The target is transcription elongation factor GreAB from Ectothiorhodospiraceae: MTLESFAPLSRFDVARLESVLSRYAEGSARASHLLELANRIHTGDHADPVVMPRDVVTMNSTVILTNVAAGRQFRCTLVFPHAADSSTGAVSVLAPLGAALLGTRVGNTFEVAIPSGSCKYRVDELVFQPEAVRRYDL

The starting antibody Fv, with heavy (HC) and light (LC) chains each numbered sequentially: VH: QVQLKESGPGLVAPSQSLSITCTVSGLSPKRYIMNWVRQPPGKGLEWLGMIGSKGKKHYNSTLKSRLSISKDNSKSQIFLKMNSLQTIDDARYYCVRGWDFRGGFAYWGQGTLVTVSA VL: QAVVTQESALTTSPGETVTLTCRSSTGAITESDYVNWVQEKPDHLFTGLIGARDIRVPGVPARFSGSLIGDKAALTITGAQTEDEAIYFCALIYVSYRVFGGGTKLTVL

All structures and effects on binding here come from computation, not experiment.

## Candidate 1

LC p.Ile29His/p.Asp33Glu changes two CDR-L1 residues beside target Arg30. LC Ile29 grazes it, while LC Asp33 rests against it and forms a salt bridge.

The predicted effect on binding is severely detrimental, and no reliable pose emerges. The longer glutamate may misplace the charge, but the histidine could also be responsible.

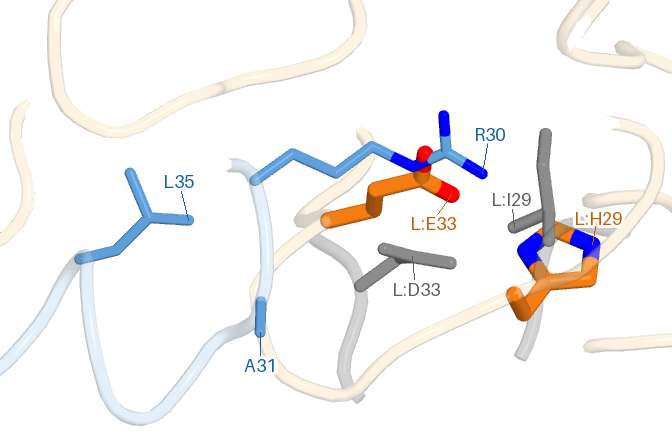
LC p.Ile29His/p.Asp33Glu overlaid on the baseline pose, with old side chains gray, new ones orange, and target Arg30, Ala31 and Leu35 blue. In every panel, a dashed line is a polar contact in that particular model; the discussion ignores those that don't recur across predictions.

## Candidate 2

LC p.Tyr94Leu replaces a CDR-L3 tyrosine that lies against target Ser28 and Arg30, hydrogen-bonding to the latter.

Modelled binding trails the baseline badly, and the complex cannot be placed with confidence. Leucine probably cannot reproduce the flat surface a ring offers arginine.

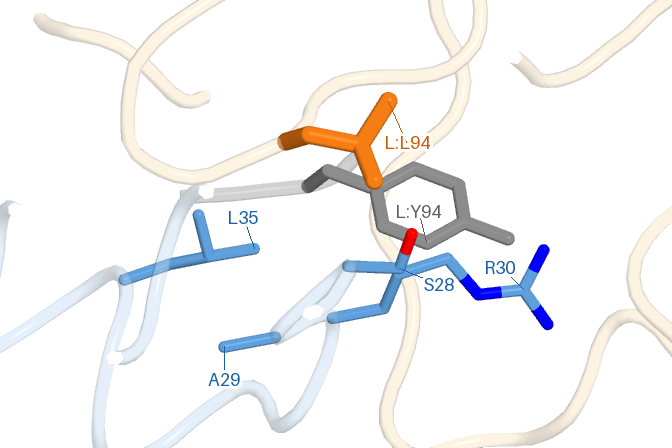
LC p.Tyr94Leu with target Ser28, Ala29, Arg30 and Leu35.

## Candidate 3

HC p.Arg102Tyr removes a CDR-H3 charge that only brushes target Met1, Glu36 and Asn39.

With this mutation present, the binder's hold is expected to loosen sharply. No dependable pose results. Such light contacts do not explain the loss, though attraction to target Glu36 may matter.

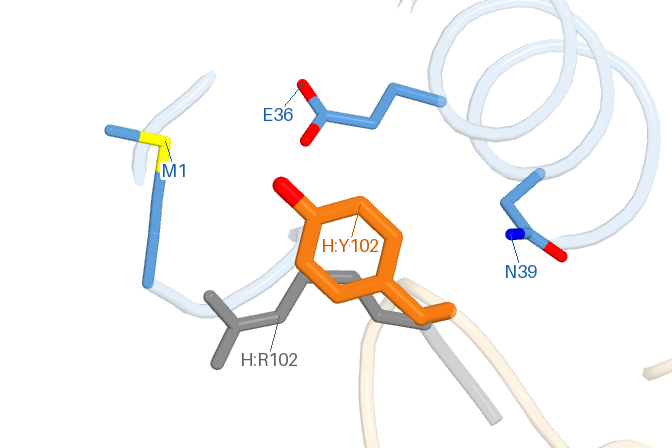
HC p.Arg102Tyr overlaid on the baseline pose, with target Met1, Glu36 and Asn39.

## Candidate 4

HC p.Arg31Lys/p.His58Tyr spans CDR-H1 and CDR-H2. HC Arg31 touches target Leu3 and forms salt bridges with Glu4 and Asp45, while HC His58 just reaches target His42.

The binder shows a predicted gain in affinity and becomes the baseline. HC Tyr58 hydrogen-bonds to target His42, HC Lys31 skims target Thr43, Gly44 and Asp45, and LC Ser24 gains a hydrogen bond to target Arg30. Tyrosine's longer reach may help, but neither mutation is tested alone.

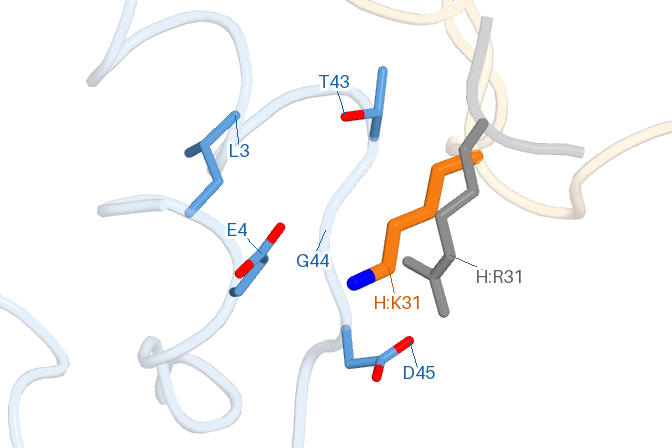
HC p.Arg31Lys with target Leu3, Glu4, Thr43, Gly44 and Asp45.

## Candidate 5

LC p.Tyr94Phe removes the hydroxyl from the residue that contacts target Ser28 and hydrogen-bonds to Arg30.

The computed effect on binding is neutral, so the baseline stays. Phenylalanine still lies against target Arg30 without the hydrogen bond, suggesting that the ring matters more than the hydroxyl.

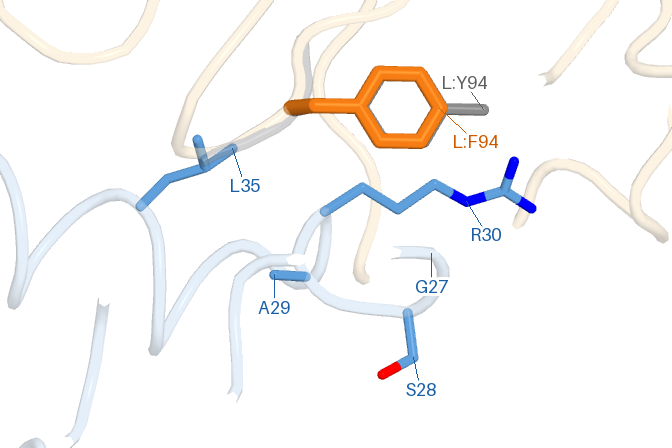
LC p.Tyr94Phe with target Ser28, Ala29 and Arg30.

## Candidate 6

HC p.Gly52Asn/LC p.Tyr34Gln alters both chains. HC Gly52, in CDR-H2, has no lasting target contact. LC Tyr34, in CDR-L1, covers target Ser32, Leu35 and Glu36 and hydrogen-bonds to that glutamate.

Predicted binding falls far behind the baseline, with no trustworthy pose. Losing a ring against the target helix is a plausible cause, although the asparagine may contribute.

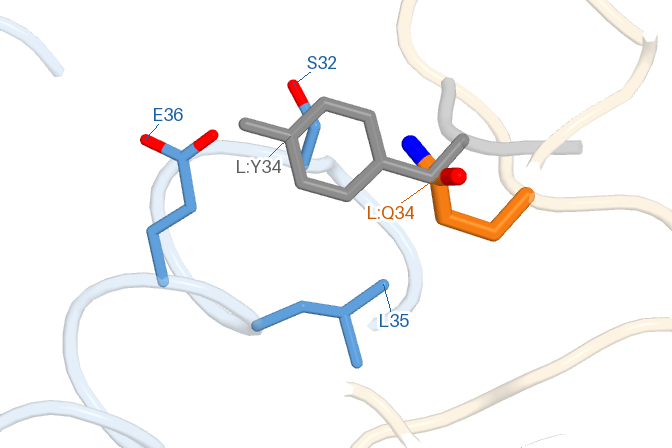
LC p.Tyr34Gln with target Ser32, Leu35 and Glu36.

## Candidate 7

HC p.Tyr58Phe/p.Phe101Lys changes two neighbors of target His42. HC Tyr58 hydrogen-bonds to it. HC Phe101, in CDR-H3, presses against target Ala38, Asn39 and His42, its backbone bonding to Asn39.

With this pair, the modelled hold loosens greatly. HC Phe58 touches target His42 without a hydrogen bond, and HC Lys101 scarcely reaches target Asn39, though HC Ser53 gains a bond to the target His42 backbone. Flexible, charged lysine probably covers this helical surface poorly, but its effect is not isolated.

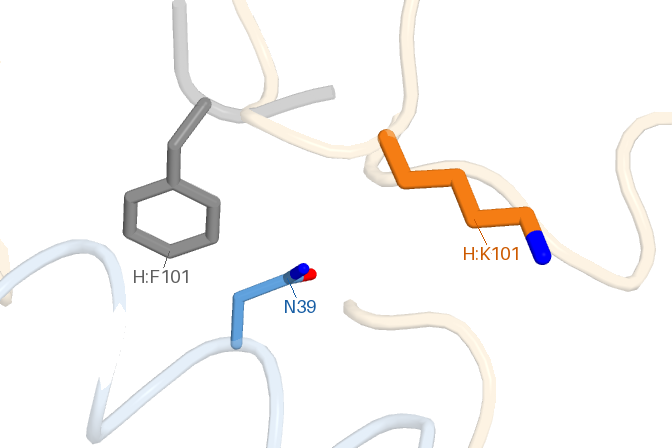
HC p.Phe101Lys with target Asn39, the old binder overlaid on the new pose.

## Candidate 8

HC p.Gly52Phe puts a large ring at a CDR-H2 position with no consistent target contact.

The binder gains predicted affinity, and this becomes the baseline. HC Phe52 settles against target His42 and Thr43, while HC Phe101 loses its contact with target His42 and its backbone bond to Asn39. The new ring likely fills space that glycine leaves empty, outweighing those losses.

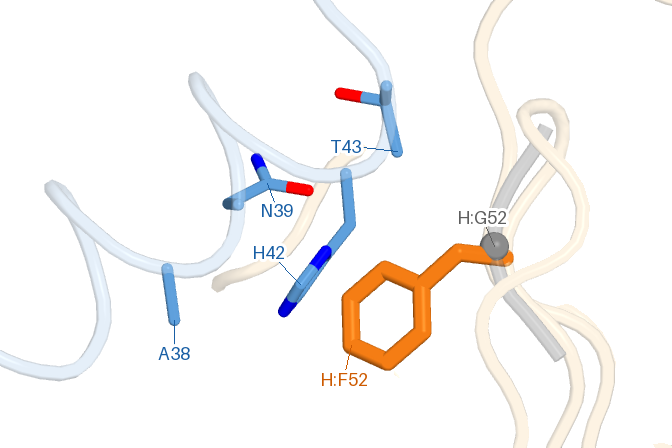
HC p.Gly52Phe with target Ala38, Asn39, His42 and Thr43.

## Candidate 9

LC p.Ile29Asp/p.Tyr94Arg introduces opposite charges near target Arg30. LC Ile29 grazes that residue, while LC Tyr94 hydrogen-bonds to it and rests on both it and target Ser28.

The predicted effect is strongly detrimental. LC Asp29 remains marginal, LC Arg94 brings positive charge close to target Arg30, and LC Ser24, Asp33 and Leu92 each lose a contact there. Repulsion and loss of the ring are likely contributors.

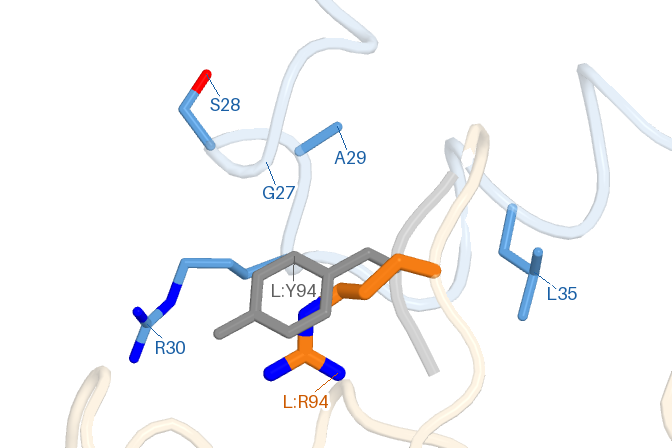
LC p.Tyr94Arg with target Ser28, Ala29 and Arg30.

## Candidate 10

HC p.Phe101Tyr/p.Phe105Leu changes two CDR-H3 rings. HC Phe101 now touches target Leu35 and Asn39, whereas HC Phe105 has no stable target contact.

Computed binding surpasses the baseline, and both mutations carry forward. HC Tyr101 adds contacts with target Ala38 and His42 and restores the backbone bond to Asn39, while HC Leu105 stays off the interface. HC Lys56 meets target Glu18, HC Asp100 meets target Asn39, and HC Arg102 forms a salt bridge with target Glu36, although HC Lys54 loses a backbone bond to target His42. Either mutation may help seat the loop.

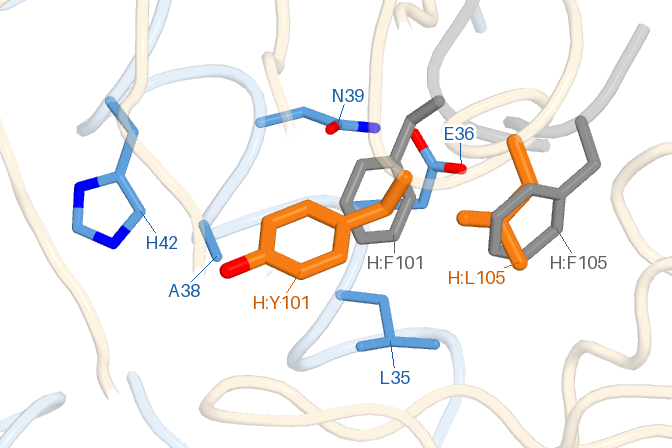
HC p.Phe101Tyr/p.Phe105Leu with target Leu35, Glu36, Ala38, Asn39 and His42.

## Candidate 11

LC p.Val95Thr/p.Tyr97Gly alters CDR-L3. LC Val95 nestles among target Leu21, Ala25, Ala29, Leu34 and Leu35, pairing backbones with Ala29. LC Tyr97 touches and hydrogen-bonds to target Ser28.

With both present, the hold is predicted to loosen. LC Thr95 adds a hydrogen bond to the target Ala29 backbone but loses Leu21 and Ala25, and LC Gly97 makes no lasting contact. LC Tyr94 and HC Lys56 also lose hydrogen bonds. One new bond apparently cannot repay these losses.

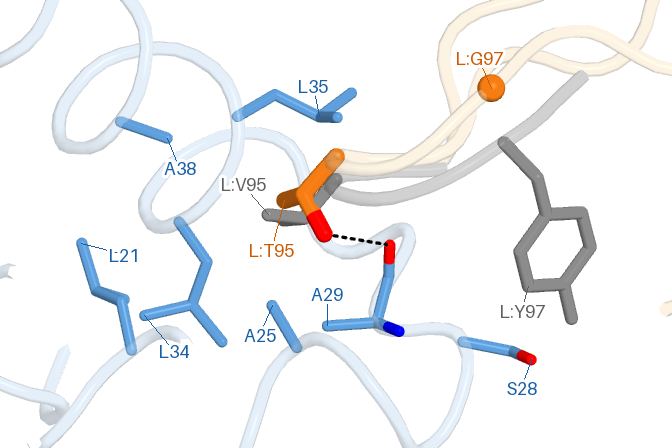
LC p.Val95Thr/p.Tyr97Gly with target Leu21, Ala25, Ser28, Ala29, Leu34 and Leu35.

## Candidate 12

LC p.Asp33Gln/p.Tyr34Lys replaces the salt-bridge partner of target Arg30 and the ring covering target Ser32, Leu35 and Glu36.

The binder shows a large loss in computed affinity, and its pose is uncertain. Removing an acid and a ring while adding positive charge near an arginine probably undermines this patch.

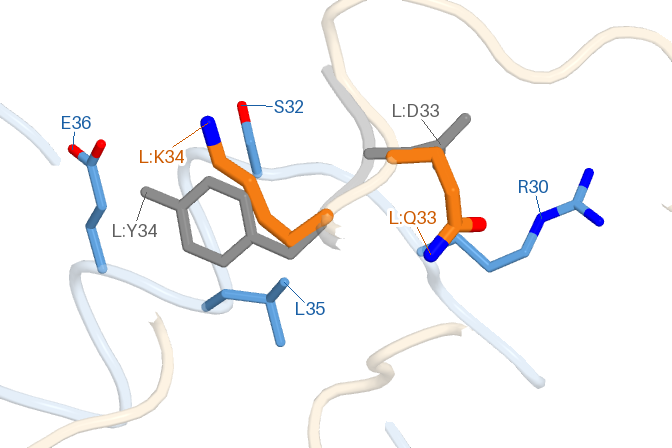
LC p.Asp33Gln/p.Tyr34Lys with target Arg30, Ser32, Leu35 and Glu36.

## Candidate 13

LC p.Tyr94Ile substitutes a branched side chain for the tyrosine that now spans target Ser28, Ala29 and Arg30 and hydrogen-bonds to the arginine.

The modelled effect is detrimental. Isoleucine still touches target Ser28 and Arg30 but loses Ala29 and the hydrogen bond. Since phenylalanine manages without that bond, the missing ring is the likelier cause.

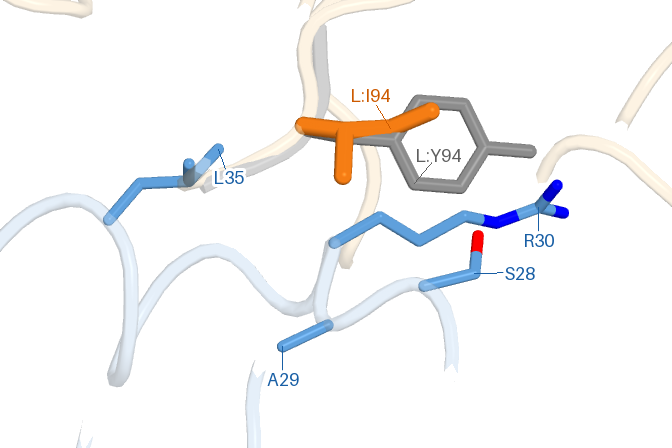
LC p.Tyr94Ile with target Ser28, Ala29, Arg30 and Leu35.

## Candidate 14

HC p.Tyr101Phe/LC p.Ile93Thr changes two residues touching target Leu35. HC Tyr101 also covers target Ala38, Asn39 and His42.

Predicted binding resembles that of the baseline, which is kept. Both new residues retain target Leu35, but HC Phe101 loses target His42, and HC Tyr58 no longer hydrogen-bonds to it. Unless the mutations offset each other, the hydroxyl at HC 101 seems dispensable.

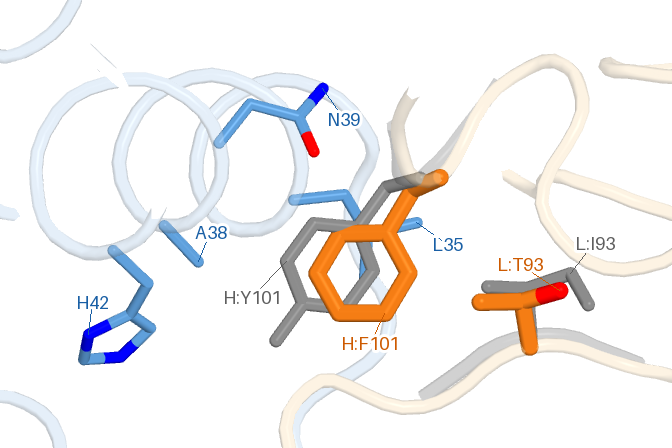
HC p.Tyr101Phe/LC p.Ile93Thr with target Leu35, Ala38, Asn39 and His42.

## Candidate 15

HC p.Lys56Tyr/p.Asp100His replaces two charged residues. HC Lys56, in CDR-H2, contacts target Glu18 and His42 and hydrogen-bonds to Ser22. HC Asp100 leans on target Asn39.

With this pair, the expected hold is about the same, and the baseline stands. HC Tyr56 keeps both contacts but not the hydrogen bond, while HC His100 bonds to target Glu36 and Asn39. HC Lys31 loses a salt bridge it now makes in the baseline with target Asp45. Gains and losses appear to cancel.

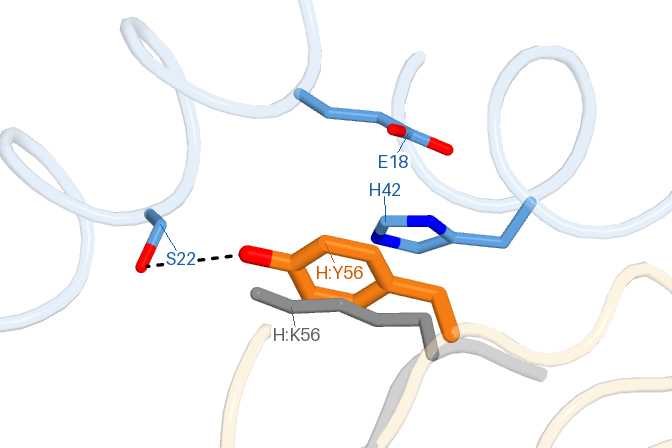
HC p.Lys56Tyr with target Glu18, Ser22 and His42.

## Candidate 16

LC p.Tyr34Asp/p.Ser96Met replaces the ring over target Ser32, Leu35 and Glu36, and a CDR-L3 serine hydrogen-bonded to the target Ala25 backbone.

The binder suffers a steep loss in predicted affinity. LC Asp34 retains only target Leu35, LC Met96 touches target Ala25 without the bond, and several HC contacts shift. A short acid probably suits the surface beside target Glu36 poorly, though methionine may share the blame.

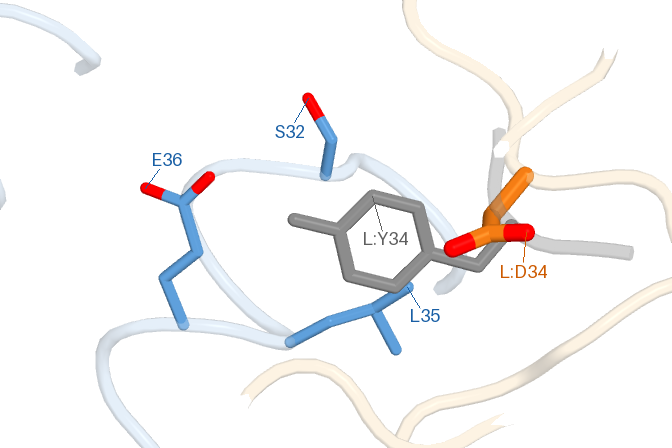
LC p.Tyr34Asp with target Ser32, Leu35 and Glu36.

## What the predictions favor

The best design carries HC p.Arg31Lys/p.Gly52Phe/p.His58Tyr/p.Phe101Tyr/p.Phe105Leu and is predicted to bind far better than the start: VH: QVQLKESGPGLVAPSQSLSITCTVSGLSPKKYIMNWVRQPPGKGLEWLGMIFSKGKKYYNSTLKSRLSISKDNSKSQIFLKMNSLQTIDDARYYCVRGWDYRGGLAYWGQGTLVTVSA VL: QAVVTQESALTTSPGETVTLTCRSSTGAITESDYVNWVQEKPDHLFTGLIGARDIRVPGVPARFSGSLIGDKAALTITGAQTEDEAIYFCALIYVSYRVFGGGTKLTVL

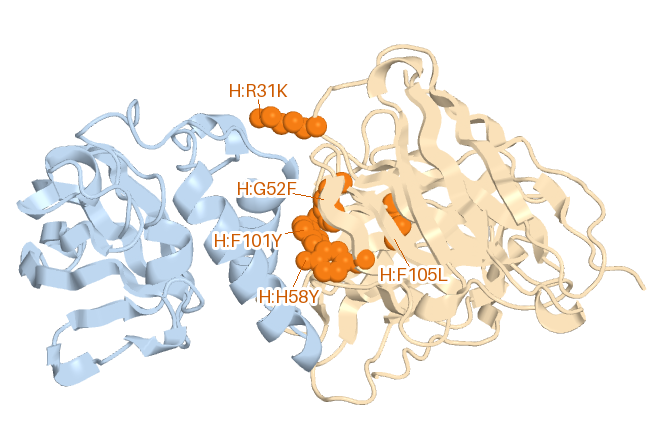
The final complex, with the target pale blue, the binder pale orange, and side chains that differ from the start as orange spheres.

The predictions favor preserving the light chain's grip around target Arg30, most clearly through an aromatic ring at LC 94. Paired mutations also support keeping the LC Asp33 salt bridge, LC Tyr34 against the helix, LC Val95 in its nonpolar pocket and LC Tyr97 beside target Ser28.

The modelled gains come from the heavy chain. Phenylalanine at HC 52, against target His42 and Thr43, is the only one isolated. Tyrosine at HC 58 and a ring at HC 101 belong to favorable combinations, and arginine at HC 102, near target Glu36, is much preferred to tyrosine. HC 56, HC 100 and LC 93 appear more tolerant.

The predictions disfavor adding positive charge beside target Arg30 and trading interface rings for aliphatic, small or charged side chains.